Engineer: The target is the serine/threonine-protein phosphatase 7 long form homolog from Asparagus officinalis.

Target sequence: MIEHSQSHSAWVIEDERVLLLIAQAGFRPCSTIRYIRLDWPLITALIERRRPETNTFHMHIGECTITLQDVAVILGLRIDGPAVTGTDDHSWPEVCARLLGQVPDLRSGAMKLSWLRQTFQSDIPEDASIETLQFHARAYILHMIGCVLFPDASKTLVHARWLPLLEDFGVCGALSWGSAVLAYLYRELSRVSLMQNKEFKGCCTLIQIWSWERIHIGRPTLLMHRDLEGQYPLAYRYNV

Starting minibinder: SLSNYVRTQTNGITADHLKTFAAELKEFREDDPDYEILGAILQVLEDGTARLKVEYIEKVGGKETRKTVTLTKKP

The predicted pose of the binder on its target:
């Protein structure tokens, strides 16, 4: 069974024109993070040690937390600049037509991650319009958002509400996406620790690498032979 | 007011601009095999010049250094 982050890692962008747009949008370093096998027993143990009142984990060494600096180093996302905020007053089929050039089957405004990959993982003509190149860049970033950064409970869907934020890549790249990832993760950690048996949503890659690098729990010995000094983003050193 | 805040734009960037810059960066990468792009700013200046400013990582002898290169294309 392929997990969400593994599904995204199978989609490699080689078109340098699209890579430039992804870089301008602020997602190029994050896009280099590939498959990381999630250690669900470790993640579950961390969730069980969560203290929502302080947004910390209660560990033997004391109270620990994931910081914005950890997000910037681990994921390679911007942590300064305007907040990632959006509006919900949209016709989602119209948004998809305008910003992806195609309208998927939508379930309450959400589309299948598999549809994004199947539709946009094709070769791009050398004479592609700027609009076509933008559709491909948006689809790739949206897929990363749904698979890795802001996964929802379904773990197979991503909401179209992210698309308006990807309309202008210069504007997108100025936003504090790293702050948004951490805020979403904290909200989900608090929700799960207060509620019984809810599926966890949020960037598990961030938690797992943070636990390996900051509290030194569960770090895989097989991956420690890679040259980890100077790798950016930090998560890249754990690519399989 | 947030929209005013974030209106720095890729307006005026064309497919030809991206094709030209992509080709130049590919040649740059072939000269520096440890090159990794961290970020990019694409803009069209008031005189019509397209500008690409790229922040990248250069790794020499195991040491990573962050560097910036600027490429331009006159109209």
């Amino acid at each position: 069974m392929i997990e969400h982050s593994q599904s995204h890692s199978a989609w490699v962008i080689e078109d340098e024109r699209v890579l430039l747009l992804i870089a301008q949008a602020g997602f190029r370093p994050c896009s280099t993070i590939r498959y990381i096998r999630l250690d669900w027993p470790l993640i579950t143990a961390l969730i069980e040690r969560r203290r929502p009142e302080t947004n910390t984990f209660h560990m033997h060494i004391g109270e620990c937390t994931i910081t914005l600096q950890d997000v910037a180093v681990i994921l390679g996302l911007r942590i300064d600049g305007p907040a990632v905020t959006g509006t919900d007053d949209h016709s989602w089929p119209e948004v998809c037509a305008r910003l992806l050039g195609q309208v998927p089957d939508l379930r309450s405004g959400a589309m299948k991650l598999s549809w994004l990959r199947q539709t946009f993982q094709s070769d791009i003509p050398e004479d592609a319009s700027i609009e076509t190149l933008q559709f491909h860049a948006r689809a790739y970033i949206l897929h990363m958002i749904g698979c890795v950064l802001f996964p929802d409970a379904s773990k197979t869907l991503v909401h179209a509400r992210w698309l308006p934020l990807l309309e202008d890549f210069g504007v997108c790249g100025a936003l504090s996406w790293g702050s948004a990832v951490l805020a979403y993760l904290y909200r989900e950690l608090s929700r799960v620790s207060l509620m019984q048996n809810k599926e966890f949503k949020g960037c598990c890659t961030l938690i797992q690498i943070w636990s390996w690098e900051r509290i030194h729990i569960g770090r895989p010995t097989l991956l420690m032979h890679r040259d980890l000094e100077g790798q950016y983003p930090l998560a890249y050193r754990y690519n399989v | 007011s947030l929209s005013n805040y974030v209106r720095t734009q890729t307006n005026g960037i064309t497919a030809d601009h991206l094709k030209t810059f992509a080709a130049e960066l590919k040649e740059f990468r072939e000269d520096d095999p440890d090159y990794e792009i961290l970020g990019a700013i694409l803009q069209v200046l008031e005189d019509g010049t397209a500008r690409l400013k790229v922040e990248y990582i250069e790794k020499v002898g195991g040491k990573e250094t962050r560097k910036t290169v600027t490429l331009t294309k006159k109209p």

Analyst: All structures and binding effects here are computed, not measured.

Engineer: Round one substitutes I13R/G62R in the binder. Gain, loss or no change?

Analyst: A large predicted loss, with no reliable bound pose, so the starting design remains the incumbent, our best so far. Both positions are in binder loops: I13 grazes target I130, and G62 has no lasting contact. Arginine may suit that hydrophobic neighbor poorly, or the other loop may need glycine's flexibility.

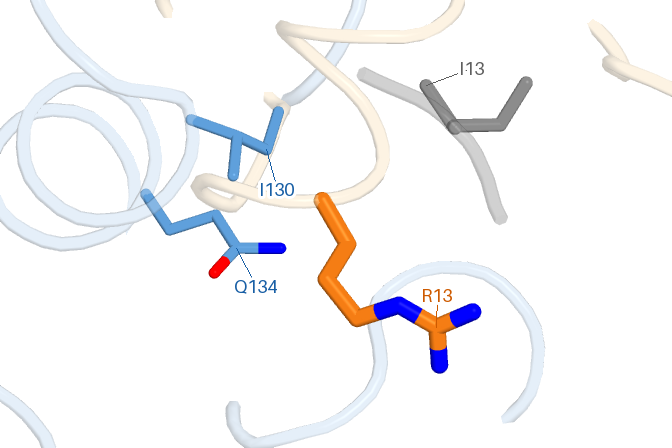
I13R overlaid on the incumbent's pose near target I130 and Q134, with the old side chain gray, the new one orange and target residues blue. Throughout, dashed lines are the polar contacts of just the one model drawn; only those that persist from model to model count as bonds in the text.

Engineer: What is the expected outcome of Y5L/A22G/R29Y/L52Q?

Analyst: Likely much impaired, and the model cannot place the binder. In the incumbent's second helix, A22 rests against target E16 and R17, and R29 forms a salt bridge with E16. Tyrosine gives up that charge, glycine can loosen a helix, and glutamine puts a polar group where binder L52 meets target L20. Any could contribute.

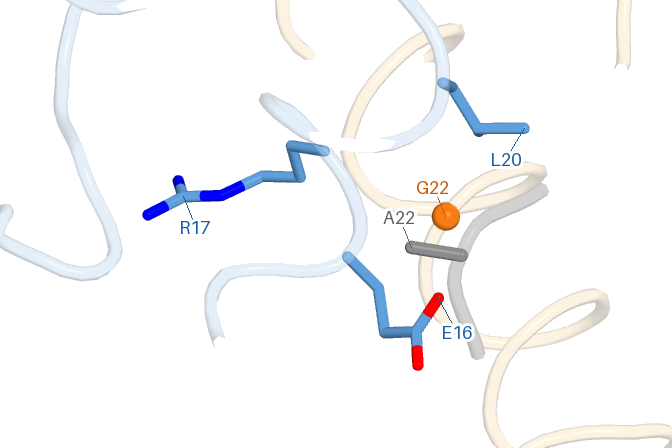
A22G overlaid on the incumbent's pose, with target E16, R17 and L20.

Engineer: True or false: T10F/L25F/G39K/A40V weakens binding.

Analyst: True, the prediction is far weaker, with no dependable pose. Binder L25 sits against target L20, while G39 and A40, on the binder's first strand, lie by target A23. Every substitution adds bulk, so crowding is plausible, though I cannot say where.

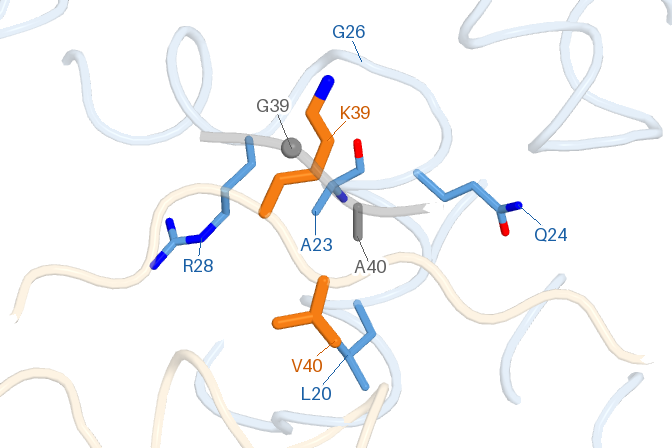
A40V and G39K overlaid on the incumbent's pose, with target L20, A23, Q24 and R28.

Engineer: Predict the consequence of F21L/L38M/L42E/E64R for target engagement.

Analyst: Probably much weaker engagement, with the pose unresolved. Binder F21 skims target L20, L38 meets target Y232, and E64 lies along the target loop at G230 and Q231. Binder L42 both packs against target Q24 and hydrogen-bonds to it through the backbone. Glutamate could keep that bond, but charge at a packed position may be costly.

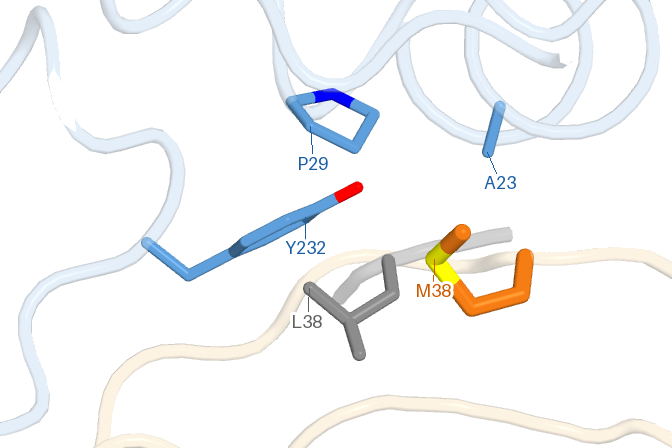
L38M overlaid on the incumbent's pose, with target A23, P29 and Y232.

Engineer: Does L18I/A22P/A40Q/I57W bind more tightly than the incumbent?

Analyst: No, far less tightly by prediction, and no convincing complex forms. Binder L18 nestles among target R17, L20, L21 and I130, where isoleucine's different branching may fit badly. Proline at 22 would likely disrupt the same binder helix, while glutamine and tryptophan enlarge side chains already touching target A23 and Y232.

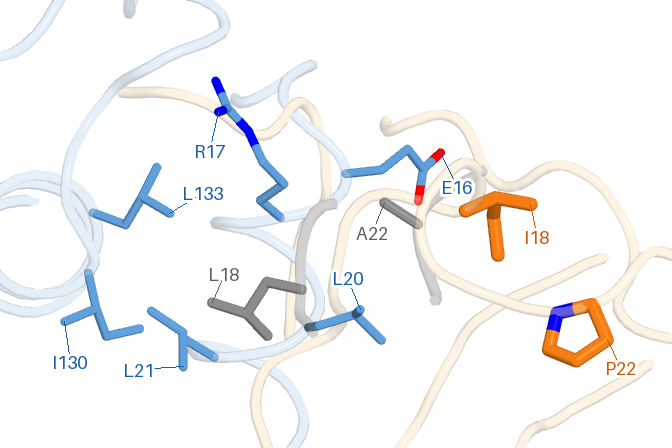
L18I and A22P overlaid on the incumbent's pose, with target E16, R17, L20, L21 and I130.

Engineer: Gain, loss or no change from I13V/F21Y?

Analyst: A large computed loss, without a trustworthy pose. Binder I13 and F21 only brush target I130 and L20, so the contacts do not explain it. Removing a methyl or adding a hydroxyl might disturb the binder's own packing.

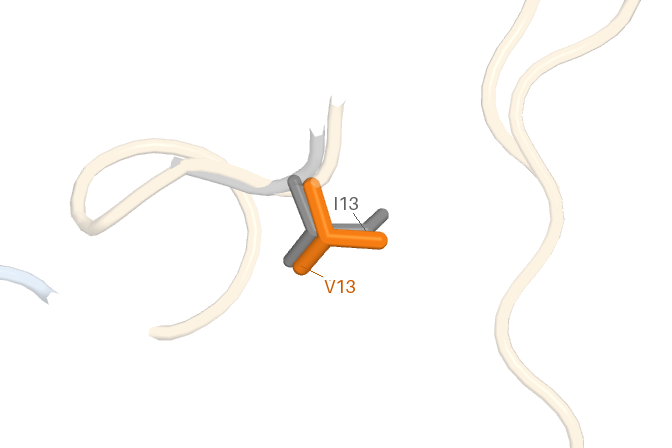
I13V, with no target residue near enough to be drawn.

Engineer: How is L2A/R7H/E64R/R66P expected to compare with the incumbent?

Analyst: Likely comparable, so the incumbent stays. On the binder's third strand, E64 hydrogen-bonds to the backbone of target Q231; R64 bonds to that of G230 instead and lies against Y232. Binder positions 7 and 66 lose faint contacts with target V171 and Y232. The tolerated charge reversal suggests that E64R alone does not explain round four.

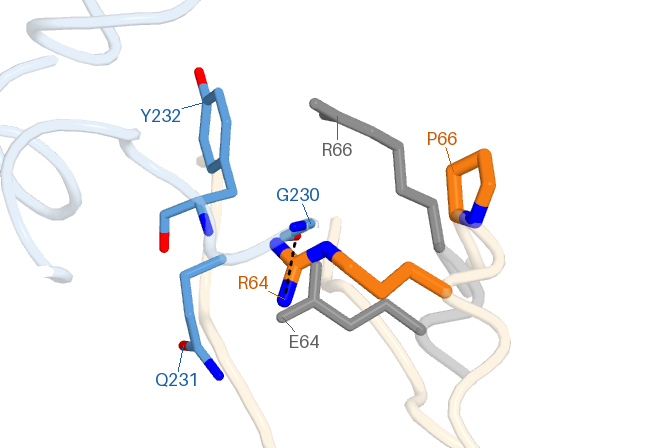
E64R and R66P, with target G230, Q231 and Y232.

Engineer: True or false: R7Y/L18I makes a weaker binder.

Analyst: True, it is predicted to be much weaker, and its placement is uncertain. Binder R7 hardly reaches target V171, whereas L18 fills the patch around target L20, L21 and I130. Both variants with L18I fare badly, suggesting that leucine's shape matters, although tyrosine could share the blame here.

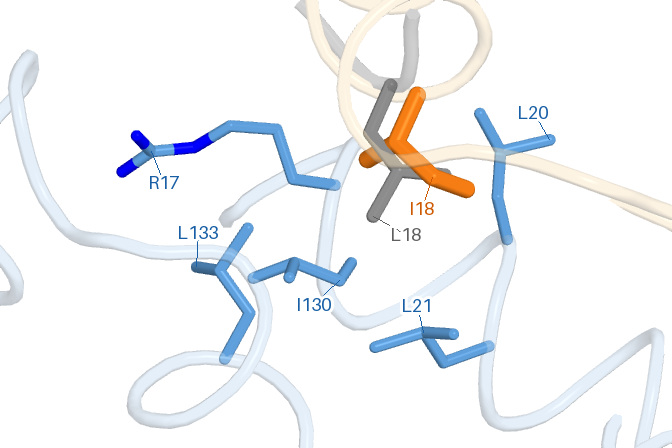
L18I, with target R17, L20, L21, I130 and L133.

Engineer: What would I13R/A15V do to target engagement?

Analyst: Probably weaken it greatly; no pose holds up. Binder A15, in the second helix, sits against target S129 and I130. Valine is bulkier and less suited to helices, but I13R also appears in round one's loss, so either could be responsible.

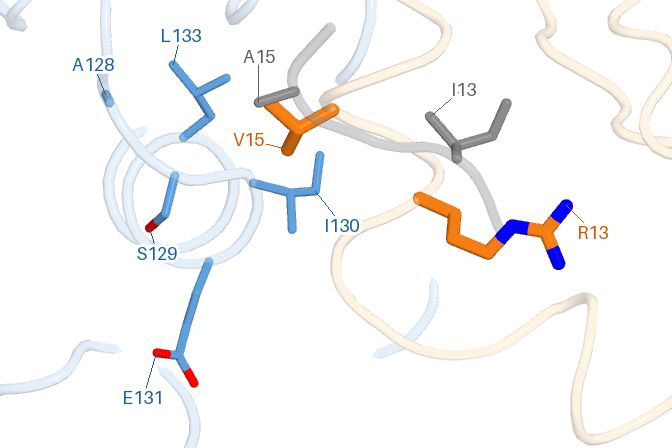
A15V and I13R overlaid on the incumbent's pose, with target S129, I130 and L133.

Engineer: Does R7L/T10S bind more tightly?

Analyst: Yes, more tightly in the model, and it becomes the incumbent. In the binder's first helix, L7 packs against target V171, which arginine only grazed, giving a hydrophobic match. In the following loop, S10 hydrogen-bonds to target D168, where threonine made only glancing contact. Either or both may supply the gain.

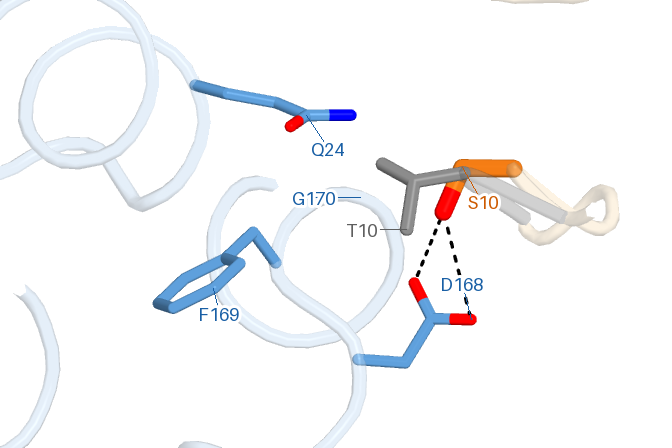
T10S, with target Q24, D168, F169 and G170.

Engineer: Gain, loss or no change from N4S/A22P/A40N/L42V?

Analyst: A large predicted loss, with no settled pose. Proline again enters the binder helix facing target E16, asparagine adds size and polarity against target A23, and valine shortens the side chain meeting target Q24. Binder N4 has no regular contact, making it a less obvious suspect.

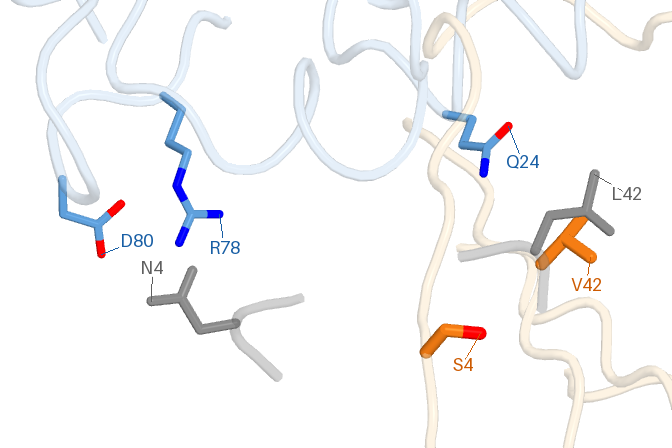
N4S and L42V overlaid on the incumbent's pose, with target Q24, R78 and D80.

Engineer: Give the expected outcome of N4D/A15E/K19Y/Y35K.

Analyst: Likely far worse, and the binder finds no clear position. Glutamate at 15 brings bulk and charge against hydrophobic target I130, a plausible cause. Binder K19 only skirts target R17 and E126, and N4 and Y35 make no stable contact, though indirect effects remain possible.

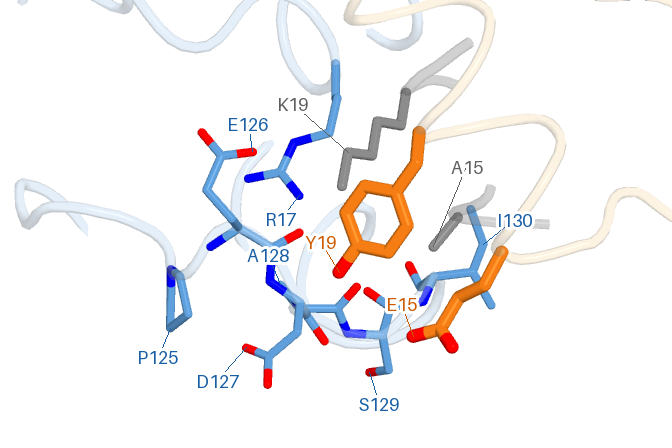
A15E and K19Y overlaid on the incumbent's pose, with target R17, E126, S129 and I130.

Engineer: True or false: E30K/L52A weakens binding.

Analyst: False, predicted binding strengthens, and this is the new incumbent. Binder loop position 30 holds no contact before or after, and alanine at 52, on the second strand, gives up the contact with target L20. The gains appear on the first strand: binder E36 forms a salt bridge with target R28 and meets Y232, while binder I37 trades packing on R28 for a backbone hydrogen bond. The smaller side chain may let the sheet settle differently, but E30K could also contribute.

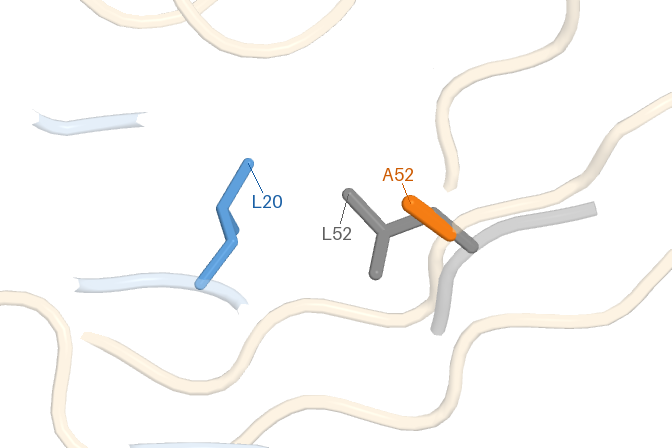
L52A, with target L20.

Engineer: Predict how T8G/G12A/E58A/T65V affects engagement.

Analyst: Probably stronger engagement, so all four carry forward. None of the new residues steadily touches the target, and binder position 65 loses a faint contact with target Q231. The contacts offer no explanation. Loop shape at 8 and 12, or valine's preference for strands, might help the binder hold its fold.

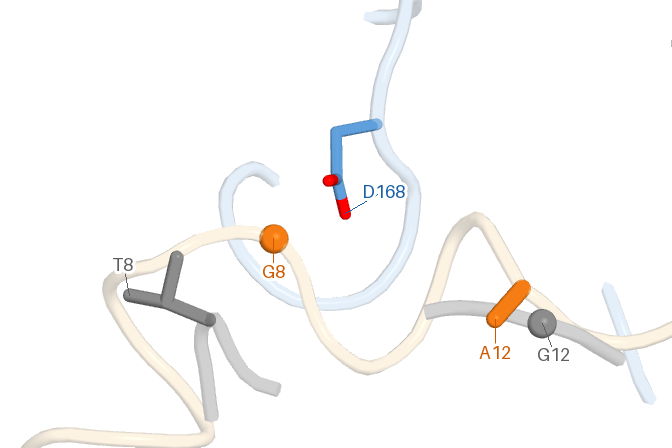
T8G and G12A, with target D168.

Engineer: Does F21A/L25F/Y35K/E64D bind more tightly than the incumbent?

Analyst: No, it is predicted to bind less tightly, and the incumbent stands. Binder Y35 by now hydrogen-bonds to target E16, and lysine loses that bond. Binder A21 still grazes target L20, but F25 and the unchanged V54 no longer pack against it. Binder D64 keeps contact with target Y232 without sitting close to the like-charged D227, and binder K63 gains a salt bridge with target E229. Those benefits apparently cannot offset the losses around L20 and E16.

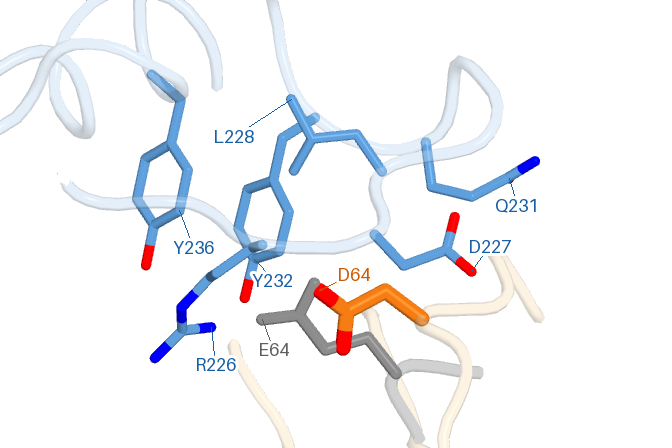
E64D, with target D227, Q231 and Y232.

Engineer: Which design is best overall?

Analyst: The one carrying R7L/T8G/T10S/G12A/E30K/L52A/E58A/T65V. It is predicted to bind far better than the start, with a confidently modelled interface.

Final sequence: SLSNYVLGQSNAITADHLKTFAAELKEFRKDDPDYEILGAILQVLEDGTARAKVEYIAKVGGKEVRKTVTLTKKP

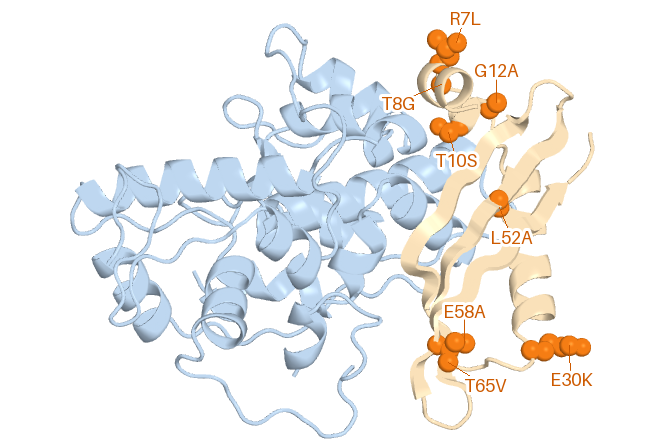
The whole final complex, with the target pale blue, the binder pale orange and side chains that differ from the start as orange spheres.

Engineer: What does this target want from a binder?

Analyst: The predictions favor hydrophobic cover for target L20, supplied by binder L18, L25, L42 and V54, with L18 also reaching target L21 and I130. They favor small residues at binder 15, 22 and 40, facing target I130, E16 and A23. Around that center, polar groups pair up: binder R29 and Y35 with target E16, E36 and the I37 backbone with target R28, the L42 backbone with target Q24, and S10 with target D168.

At the edges, binder Y5 lies against target G170 and A174, L38 against target P29, and I57, E64 and R66 along target Q231 and Y232, where position 64 tolerates either charge. Leucine at 7 and alanine at 52 accompany gains, though neither is a firm contact in the final model.

The predictions argue against enlarging the alanines at 15 and 40, putting glycine or proline at 22, swapping L18, L25 or L42, or changing I13 or F21 despite their light contacts. Every substitution comes with others, so each of these preferences is an inference.